Substitutions in a minibinder against thioredoxin

The target is a thioredoxin from Opitutaceae, one of a family of small proteins that carry out thiol-disulfide exchange.

Target sequence: MESTSSLVSHATVADFASVALDASADRLVLVDFWAGWCGPCKAMSPVLDEIASTHPDTVKVVKVDVDSEQKLALDHGIRALPTLLLIKDRAVVKQLVGLQSAAAISEAVAAA

Starting binder, 92 residues: QNIRENPIMRSFLRGLIKSTKKYLEKPTIDLFKIIDLYFASMKSEEEYWKDQKEAVELFNEAKKVTEKAKKSGDAKELYKELEKIEKKYFGQ

Modelled complex:
């Protein structure tokens, strides 16, 4: 069945349109492409969780495990991990490649 | 010293192996685009492993066998070679 709405959710190719694109009409959606072997990805995860928990009405985090969802990564042109896509109104408005500080992510969120 | 205490490199190599195996079972995506993504990601974080001799050797060996397989198109040989590398560095 479909995913539930939440501050942080994990997307598959089957539910990405619902949990990320549709949700981006109401909140800025931060899509985090990650993998278990990616050290910087692990370092960025709690930063993203904190941002979502402190801005629950305006930000949603969606995580995509590239090892499981390779097609999603390729379809979005992901060329390195971590990659963070900021999606608003079903469109990618910003892409951040590599490890990002809390300040850098917050700045990108504010500018979107 | 012993790369067996490097979970990042082990997970990276296993990701390459699993991707190749998945492709051999059902070739639904471009295997080498996925492999390129994995190598680019690990390379971009080389500051975390570049001073570990065995990590550098593993990375370069995996790169060599994938480049050879890219030229030949032989994913079965790639799978075998990657498993040999895993056994060499993380064996039993």
């Amino acid at each position: 069945m479909e995913s539930t709405s939440s501050l942080v959710s994990h997307a598959t190719v089957a539910d990405f349109a619902s949990v990320a694109l549709d949700a981006s009409a109401d909140r800025l959606v931060l899509v985090d492409f990650w993998a278990g072997w990616c050290g910087p990805c692990k370092a960025m995860s709690p930063v993203l969780d904190e941002i979502a928990s402190t801005h629950p009405d305006t930000v949603k985090v969606v995580k995509v495990d590239v090892d499981s969802e390779q097609k999603l990564a390729l379809d979005h042109g992901i060329r390195a991990l971590p990659t963070l896509l900021l999606i608003k109104d079903r469109a990618v408005v910003k892409q951040l490649v590599g490890l990002q500080s809390a300040a850098a992510i917050s700045e990108a969120v504010a500018a979107a | 010293q012993n790369i067996r205490e490097n979970p990042i490199m082990r997970s990276f190599l296993r990701g390459l192996i699993k991707s190749t195996k998945k492709y051999l079972e059902k070739p639904t995506i471009d295997l080498f685009k996925i492999i390129d993504l994995y190598f680019a990601s690990m390379k971009s974080e080389e500051e975390y492993w570049k001073d570990q001799k065995e990590a550098v050797e593993l990375f370069n060996e995996a790169k060599k066998v994938t480049e050879k397989a890219k030229k030949s198109g032989d994913a079965k040989e790639l799978y075998k070679e990657l498993e040999k590398i895993e056994k060499k560095y993380f064996g039993q």

The site on the target takes in the stretch from Gly36 to Lys42, the loop residues Val66 and Asp67, a helical face bearing Gln70, Lys71, Ala73 and Leu74, and a loop from Ile78 to Leu81. The binder meets it with helices 1 and 2 and the loop between them.

The structures, and whether each change helps or harms binding, are computed predictions that no measurement has confirmed. Each mutant is made from the best design so far and compared with it.

1. Q: Phe12, in binder helix 1, rests against the target's Trp37. What does F12Y do? A: It gives a predicted loss, so the starting design stays. Tyr12 touches target Trp37 and Gly39, but binder Ile8 and Ser11 leave Trp37. Binder Ser19 trades its hydrogen bond to target Gln70 for bonds to Trp37 and Asp67, while binder Tyr23 meets Gln70. The added hydroxyl seems to shift helix 1 into a less favorable seat.

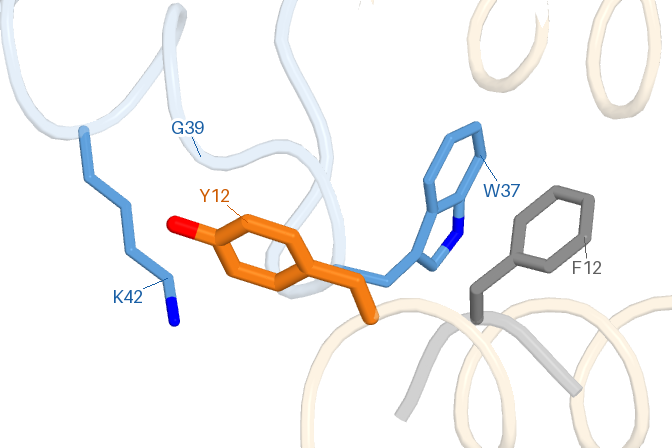
F12Y near target Trp37, Gly39 and Lys42, with the old binder laid onto the new pose, the old side chain gray, the new one orange and target residues blue. Throughout, dashed lines are the polar contacts of just the one model drawn; the text counts only contacts that most of the models share.

2. Q: Ile8, also in binder helix 1, lies against target Trp37. How does I8N fare? A: This mutant is a better predicted binder and becomes the best design so far. Asn8 keeps the Trp37 contact and adds a hydrogen bond to target Lys42. That bond, which a hydrocarbon side chain cannot make, probably accounts for the gain.

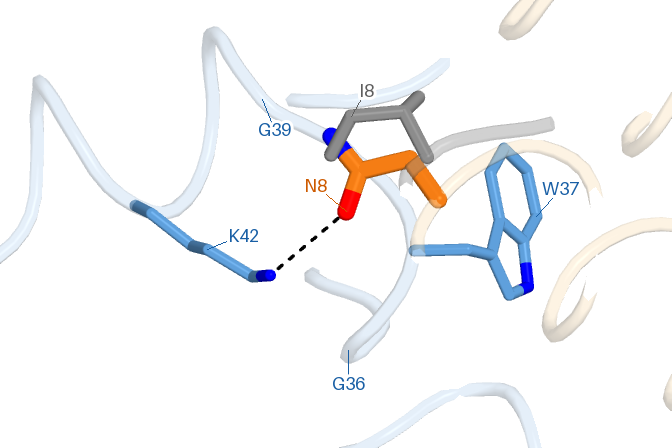
I8N with target Gly36, Trp37, Gly39 and Lys42.

3. Q: Tyr38, in binder helix 2, touches target Trp37 and hydrogen-bonds to Asp67 and Gln70. What follows from Y38K? A: A large predicted loss follows. Lys38 still touches Trp37 and forms a salt bridge with Asp67, and binder Glu45 gains contact with target Cys38. A charge pair apparently cannot make up for the aromatic ring and the bond to Gln70.

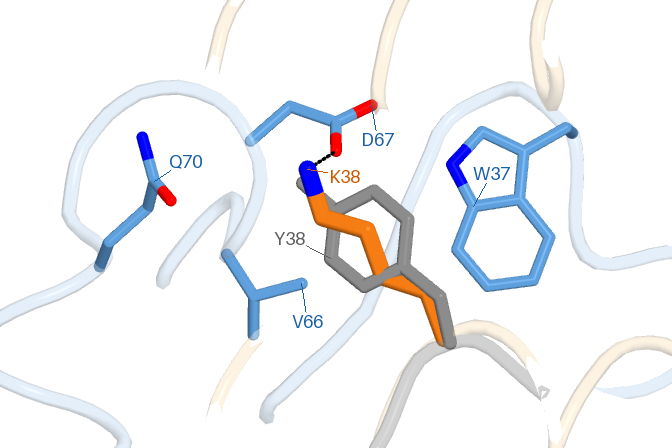
Y38K with target Trp37, Val66, Asp67 and Gln70.

4. Q: Ser19, in binder helix 1, hydrogen-bonds to target Gln70. What is the effect of S19D? A: The mutant is far inferior by the score. It cannot be placed reliably on the target, so its contacts are unknown. One possibility is that the new carboxylate is repelled by the target's nearby Asp67.

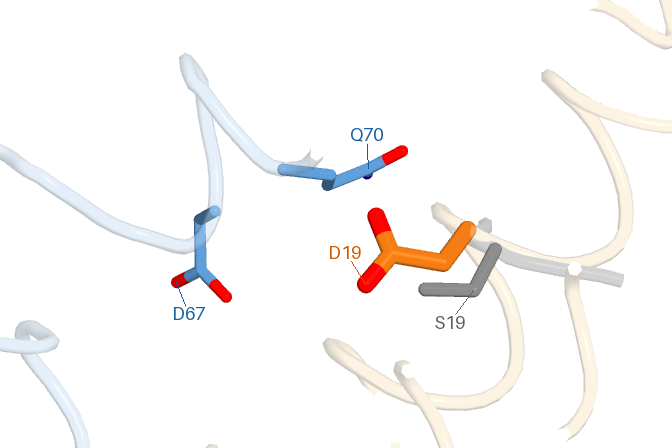
S19D with target Asp67 and Gln70.

5. Q: Leu37, in binder helix 2, nestles against target Ile78, Arg79, Ala80 and Leu81. What happens with L37G? A: The result is a much poorer predicted binder, with no dependable model of the complex. Glycine removes the side chain that covers this largely nonpolar loop, and its flexibility may also weaken the helix.

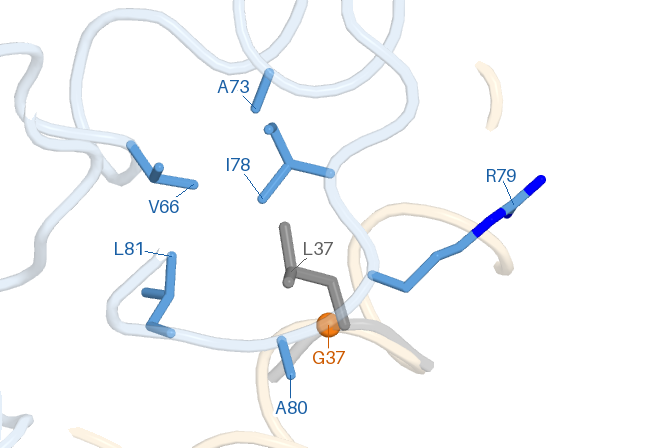
L37G laid onto the earlier design's pose, with target Val66, Ala73 and Ile78 to Leu81.

6. Q: Glu45, in binder helix 2, touches target Pro40 and hydrogen-bonds to the backbone of Gly39. How does E45Q compare? A: Predicted binding is about the same, and Glu45 stays. Gln45 makes both contacts, which suggests that the hydrogen bond does not need a negative charge.

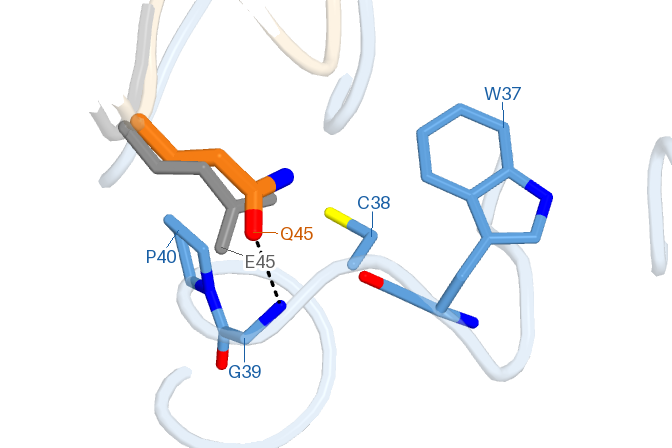
E45Q with target Trp37, Cys38, Gly39 and Pro40.

7. Q: Binder Leu37 lies along the target loop from Ile78 to Leu81. What does L37F do? A: It brings a large predicted loss. Phe37 keeps the loop contacts and also reaches target Val66, so the contacts alone do not explain the result. A broad, flat ring may fit this surface less comfortably than leucine's branched side chain.

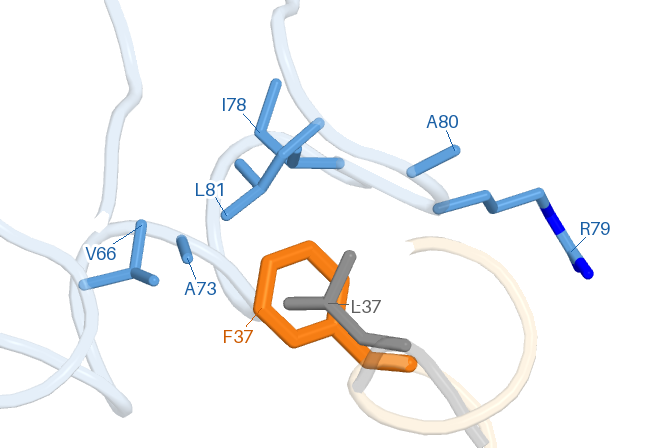
L37F with target Val66, Ala73 and Ile78 to Leu81.

8. Q: L37E puts an acid where binder Leu37 meets that same target loop. How does it fare? A: By the score it is far inferior, and its position on the target is uncertain. Although target Arg79 is close, the cost of burying a charge among nonpolar groups probably outweighs any attraction.

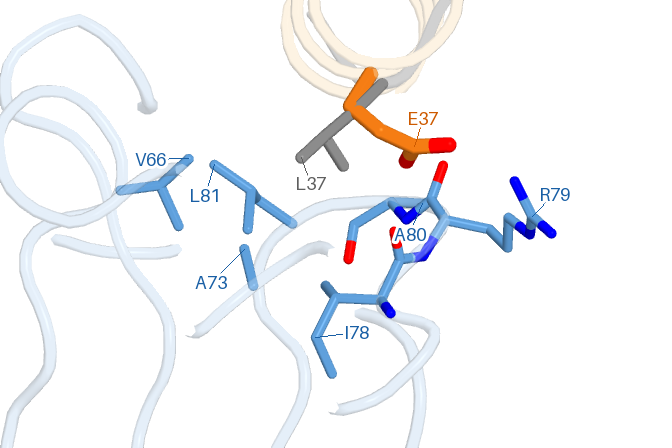
L37E laid onto the earlier design's pose, with target Val66, Ala73 and Ile78 to Leu81.

9. Q: Ile34, in binder helix 2, sits against target Gln70 and Leu74. What comes of I34M? A: The mutant is a poorer predicted binder. Met34 keeps both contacts and adds target Val66, but binder Tyr38 loses its hydrogen bond to Gln70. The longer side chain may disturb its neighbor's bond for too little in return.

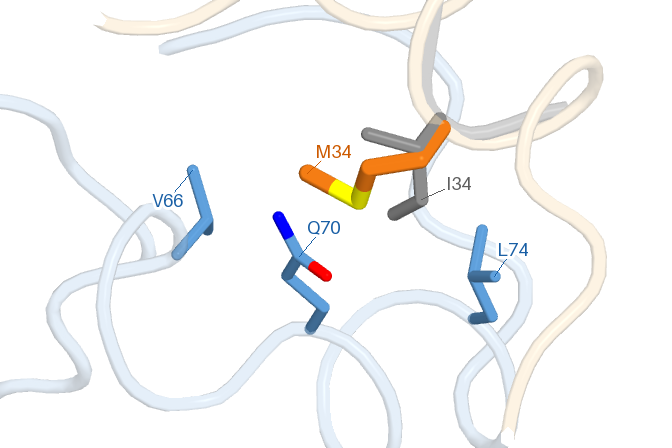
I34M with target Val66, Gln70 and Leu74.

10. Q: L37N places a neutral amide where binder Leu37 covers target Ile78 to Leu81. What is the outcome? A: The predicted loss is large, and no trustworthy binding arrangement emerges. Asparagine is branched like leucine but shorter and polar. Taken with the glycine, phenylalanine and glutamate mutants, this suggests that both nonpolar character and shape matter here.

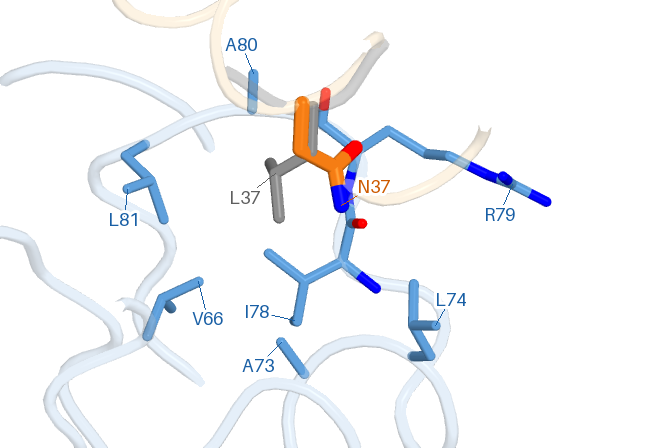
L37N laid onto the earlier design's pose, with target Val66, Ala73, Leu74 and Ile78 to Leu81.

11. Q: Binder Tyr38 spans target Trp37, Asp67 and Gln70. What happens when Y38A trims it to a methyl group? A: The design becomes a much poorer predicted binder. Ala38 still touches Trp37, but the hydrogen bonds to Asp67 and Gln70 are gone. Losing them together with the ring's packing surface is the likely cause.

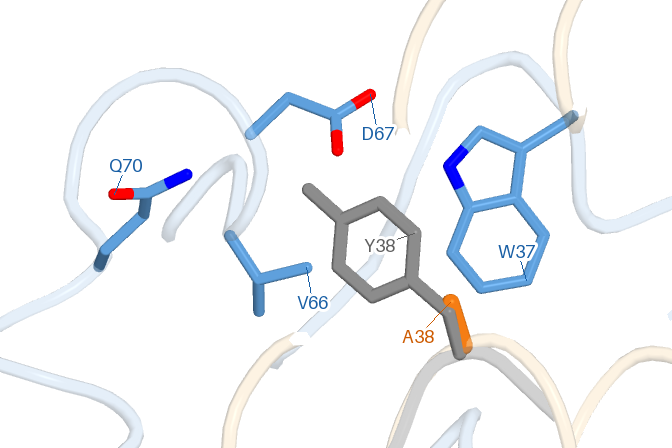
Y38A with target Trp37, Val66, Asp67 and Gln70.

12. Q: Binder Asn8 touches target Trp37 and hydrogen-bonds to Lys42. What does N8D do? A: The two designs are roughly level by the score, so Asn8 stays. Asp8 keeps the Trp37 contact and forms a salt bridge with Lys42. The stronger attraction may be offset by the cost of stripping water from a charged group.

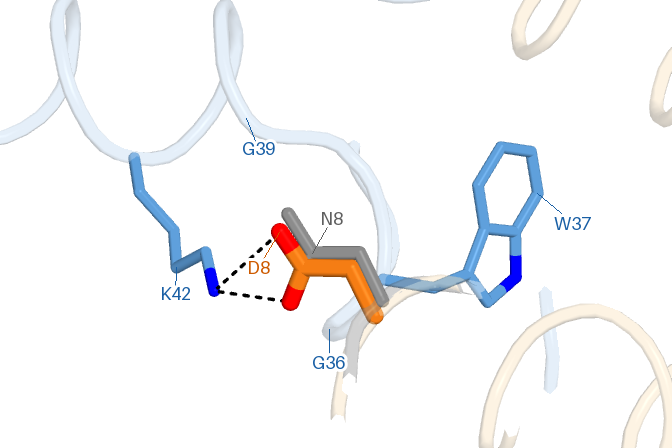
N8D with target Gly36, Trp37, Gly39 and Lys42.

13. Q: The ring of binder Tyr38 meets target Trp37, and its hydroxyl bonds to Asp67 and Gln70. How does Y38N compare? A: It shows a large predicted loss, and the complex cannot be modelled with confidence. Asparagine can form hydrogen bonds, but it is probably too short to reach the same partners, and it has no ring.

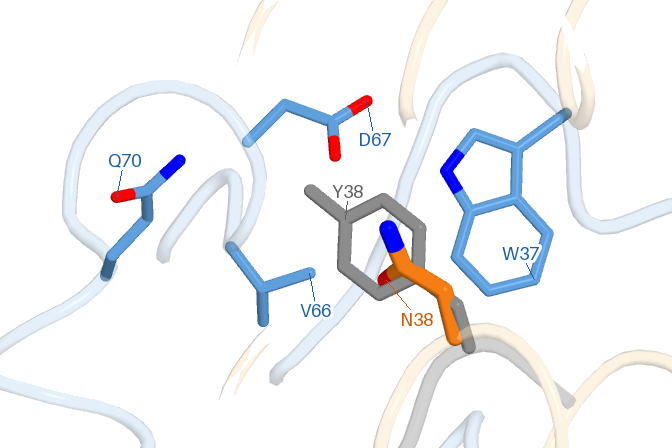
Y38N with target Trp37, Val66, Asp67 and Gln70.

14. Q: Lys22, in binder helix 1, only grazes target Gln70. What is the effect of K22F? A: This mutant is far inferior by the score. Phe22 makes no lasting contact with the target, while binder Tyr38 gains one with target Val66. These contacts do not explain the loss, though removing a positive charge near target Asp67 might contribute.

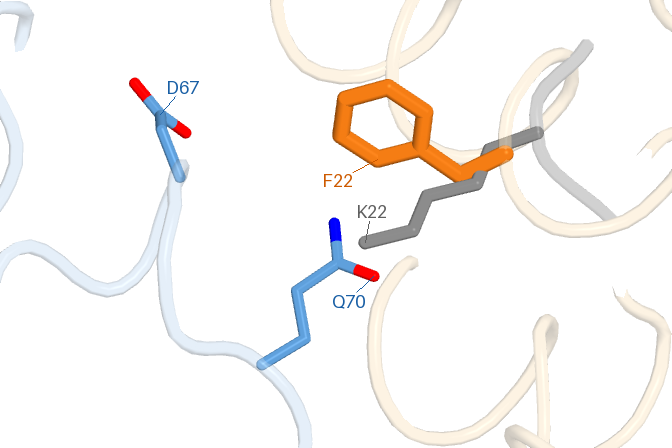
K22F with target Asp67 and Gln70.

15. Q: Ile29, in the loop between binder helices 1 and 2, leans on target Gln70. What follows from I29P? A: The substitution gives a predicted loss. Pro29 has no consistent target contact, although binder Asp30 now touches target Leu74. Proline restricts the backbone and may reshape the loop, besides giving up the isoleucine's packing.

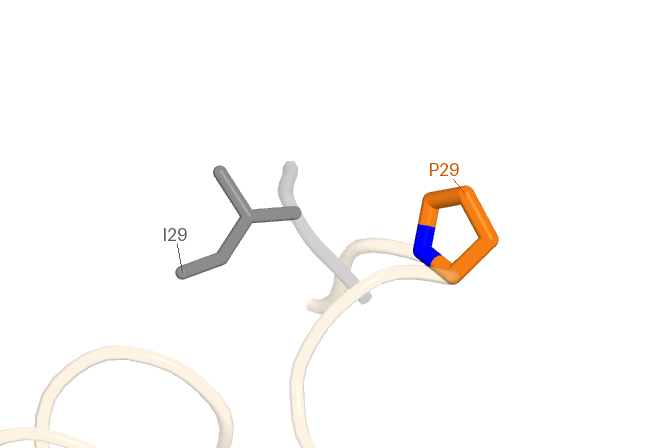
I29P, with the old binder laid onto the new pose and no target residue close enough to be drawn.

16. Q: Ser41, in binder helix 2, touches target Trp37 and Leu81 and hydrogen-bonds to the Leu81 backbone. How does S41H fare? A: It is a much poorer predicted binder. His41 keeps the backbone bond and lies against target Trp37, Cys38 and Pro40. However, binder Phe12 parts from target Trp37, and binder Leu37 from target Leu81. The bulkier side chain seems to wedge the surfaces apart.

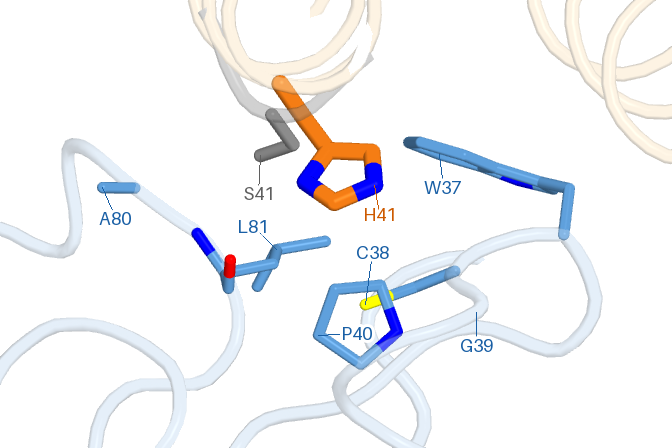
S41H with target Trp37 to Pro40, Ala80 and Leu81.

17. Q: Binder Tyr38 touches target Trp37 and bonds to Asp67 and Gln70. What happens when Y38F removes only its hydroxyl? A: There is a predicted loss, though a smaller one than with lysine, alanine or asparagine. Phe38 contacts Trp37 and Asp67 without the hydrogen bonds. The comparison suggests that the ring and the hydroxyl each contribute.

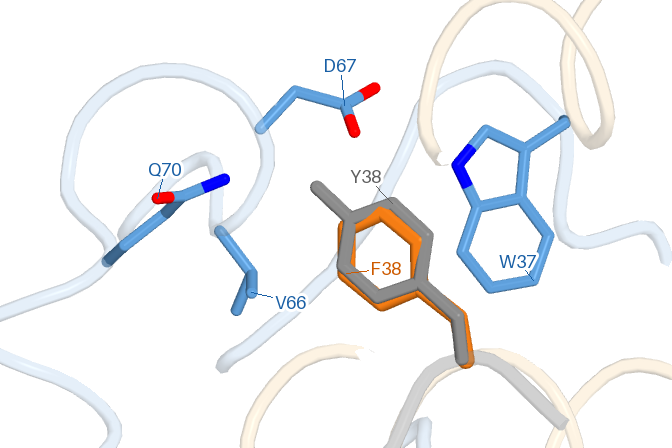
Y38F with target Trp37, Val66, Asp67 and Gln70.

18. Q: Ile35, in binder helix 2, has no persistent contact with the target. What does I35L do? A: The mutant is superior by the score and becomes the best design so far. Leu35 has no persistent target contact either, so contacts do not explain the gain. Leucine favors helices more than isoleucine does, and it may steady helix 2 or pack better within the binder.

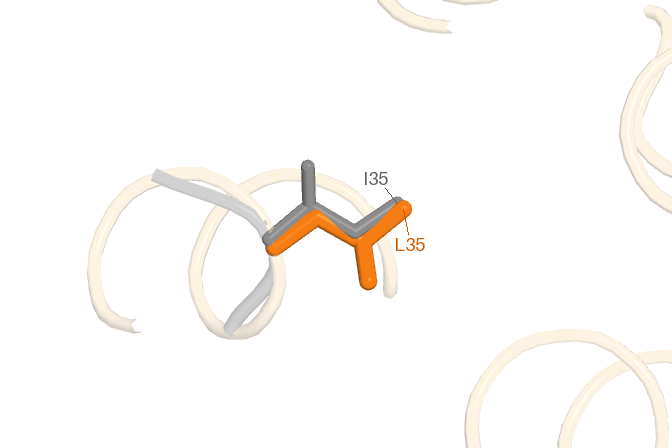
I35L, with no target residue close enough to be drawn.

The best design overall carries I8N and I35L. It is a far better predicted binder than the starting design, and its interface is modelled with confidence.

Final sequence: QNIRENPNMRSFLRGLIKSTKKYLEKPTIDLFKILDLYFASMKSEEEYWKDQKEAVELFNEAKKVTEKAKKSGDAKELYKELEKIEKKYFGQ

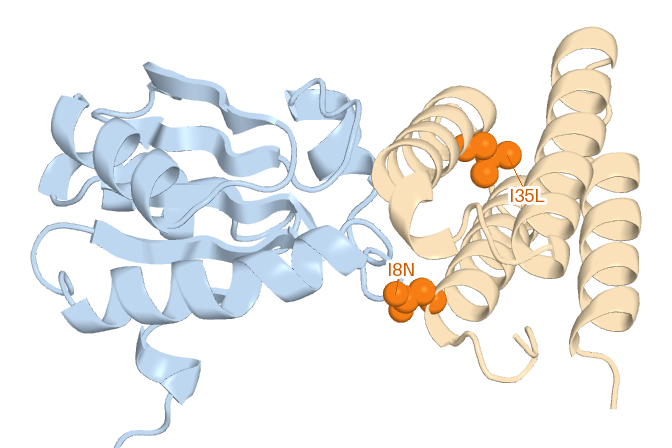
The whole final complex, with the target pale blue, the binder pale orange and the side chains changed by I8N and I35L as orange spheres.

Against this target, the predictions favor an interface carried by binder helix 2. Position 37 is best served by leucine, against the target loop from Ile78 to Leu81. Position 38 is best served by tyrosine, with its ring on target Trp37 and its hydroxyl bonded to Asp67 and Gln70. A small serine suits position 41, beside the target's Leu81 backbone. Isoleucine is preferred to methionine at 34, leucine to isoleucine at 35, and either glutamate or glutamine serves at 45.

Elsewhere in the binder, the predictions favor asparagine or aspartate at position 8 to engage target Lys42, phenylalanine at 12 against target Trp37, and Ser19 and Ile29 beside target Gln70. They count against glycine, polar side chains or an aromatic ring at 37, loss of the ring or hydroxyl at 38, bulk at 41, tyrosine at 12, aspartate at 19, phenylalanine in place of Lys22, and proline at 29. They also disfavor new contacts that come at the expense of a neighbor's packing or hydrogen bonds.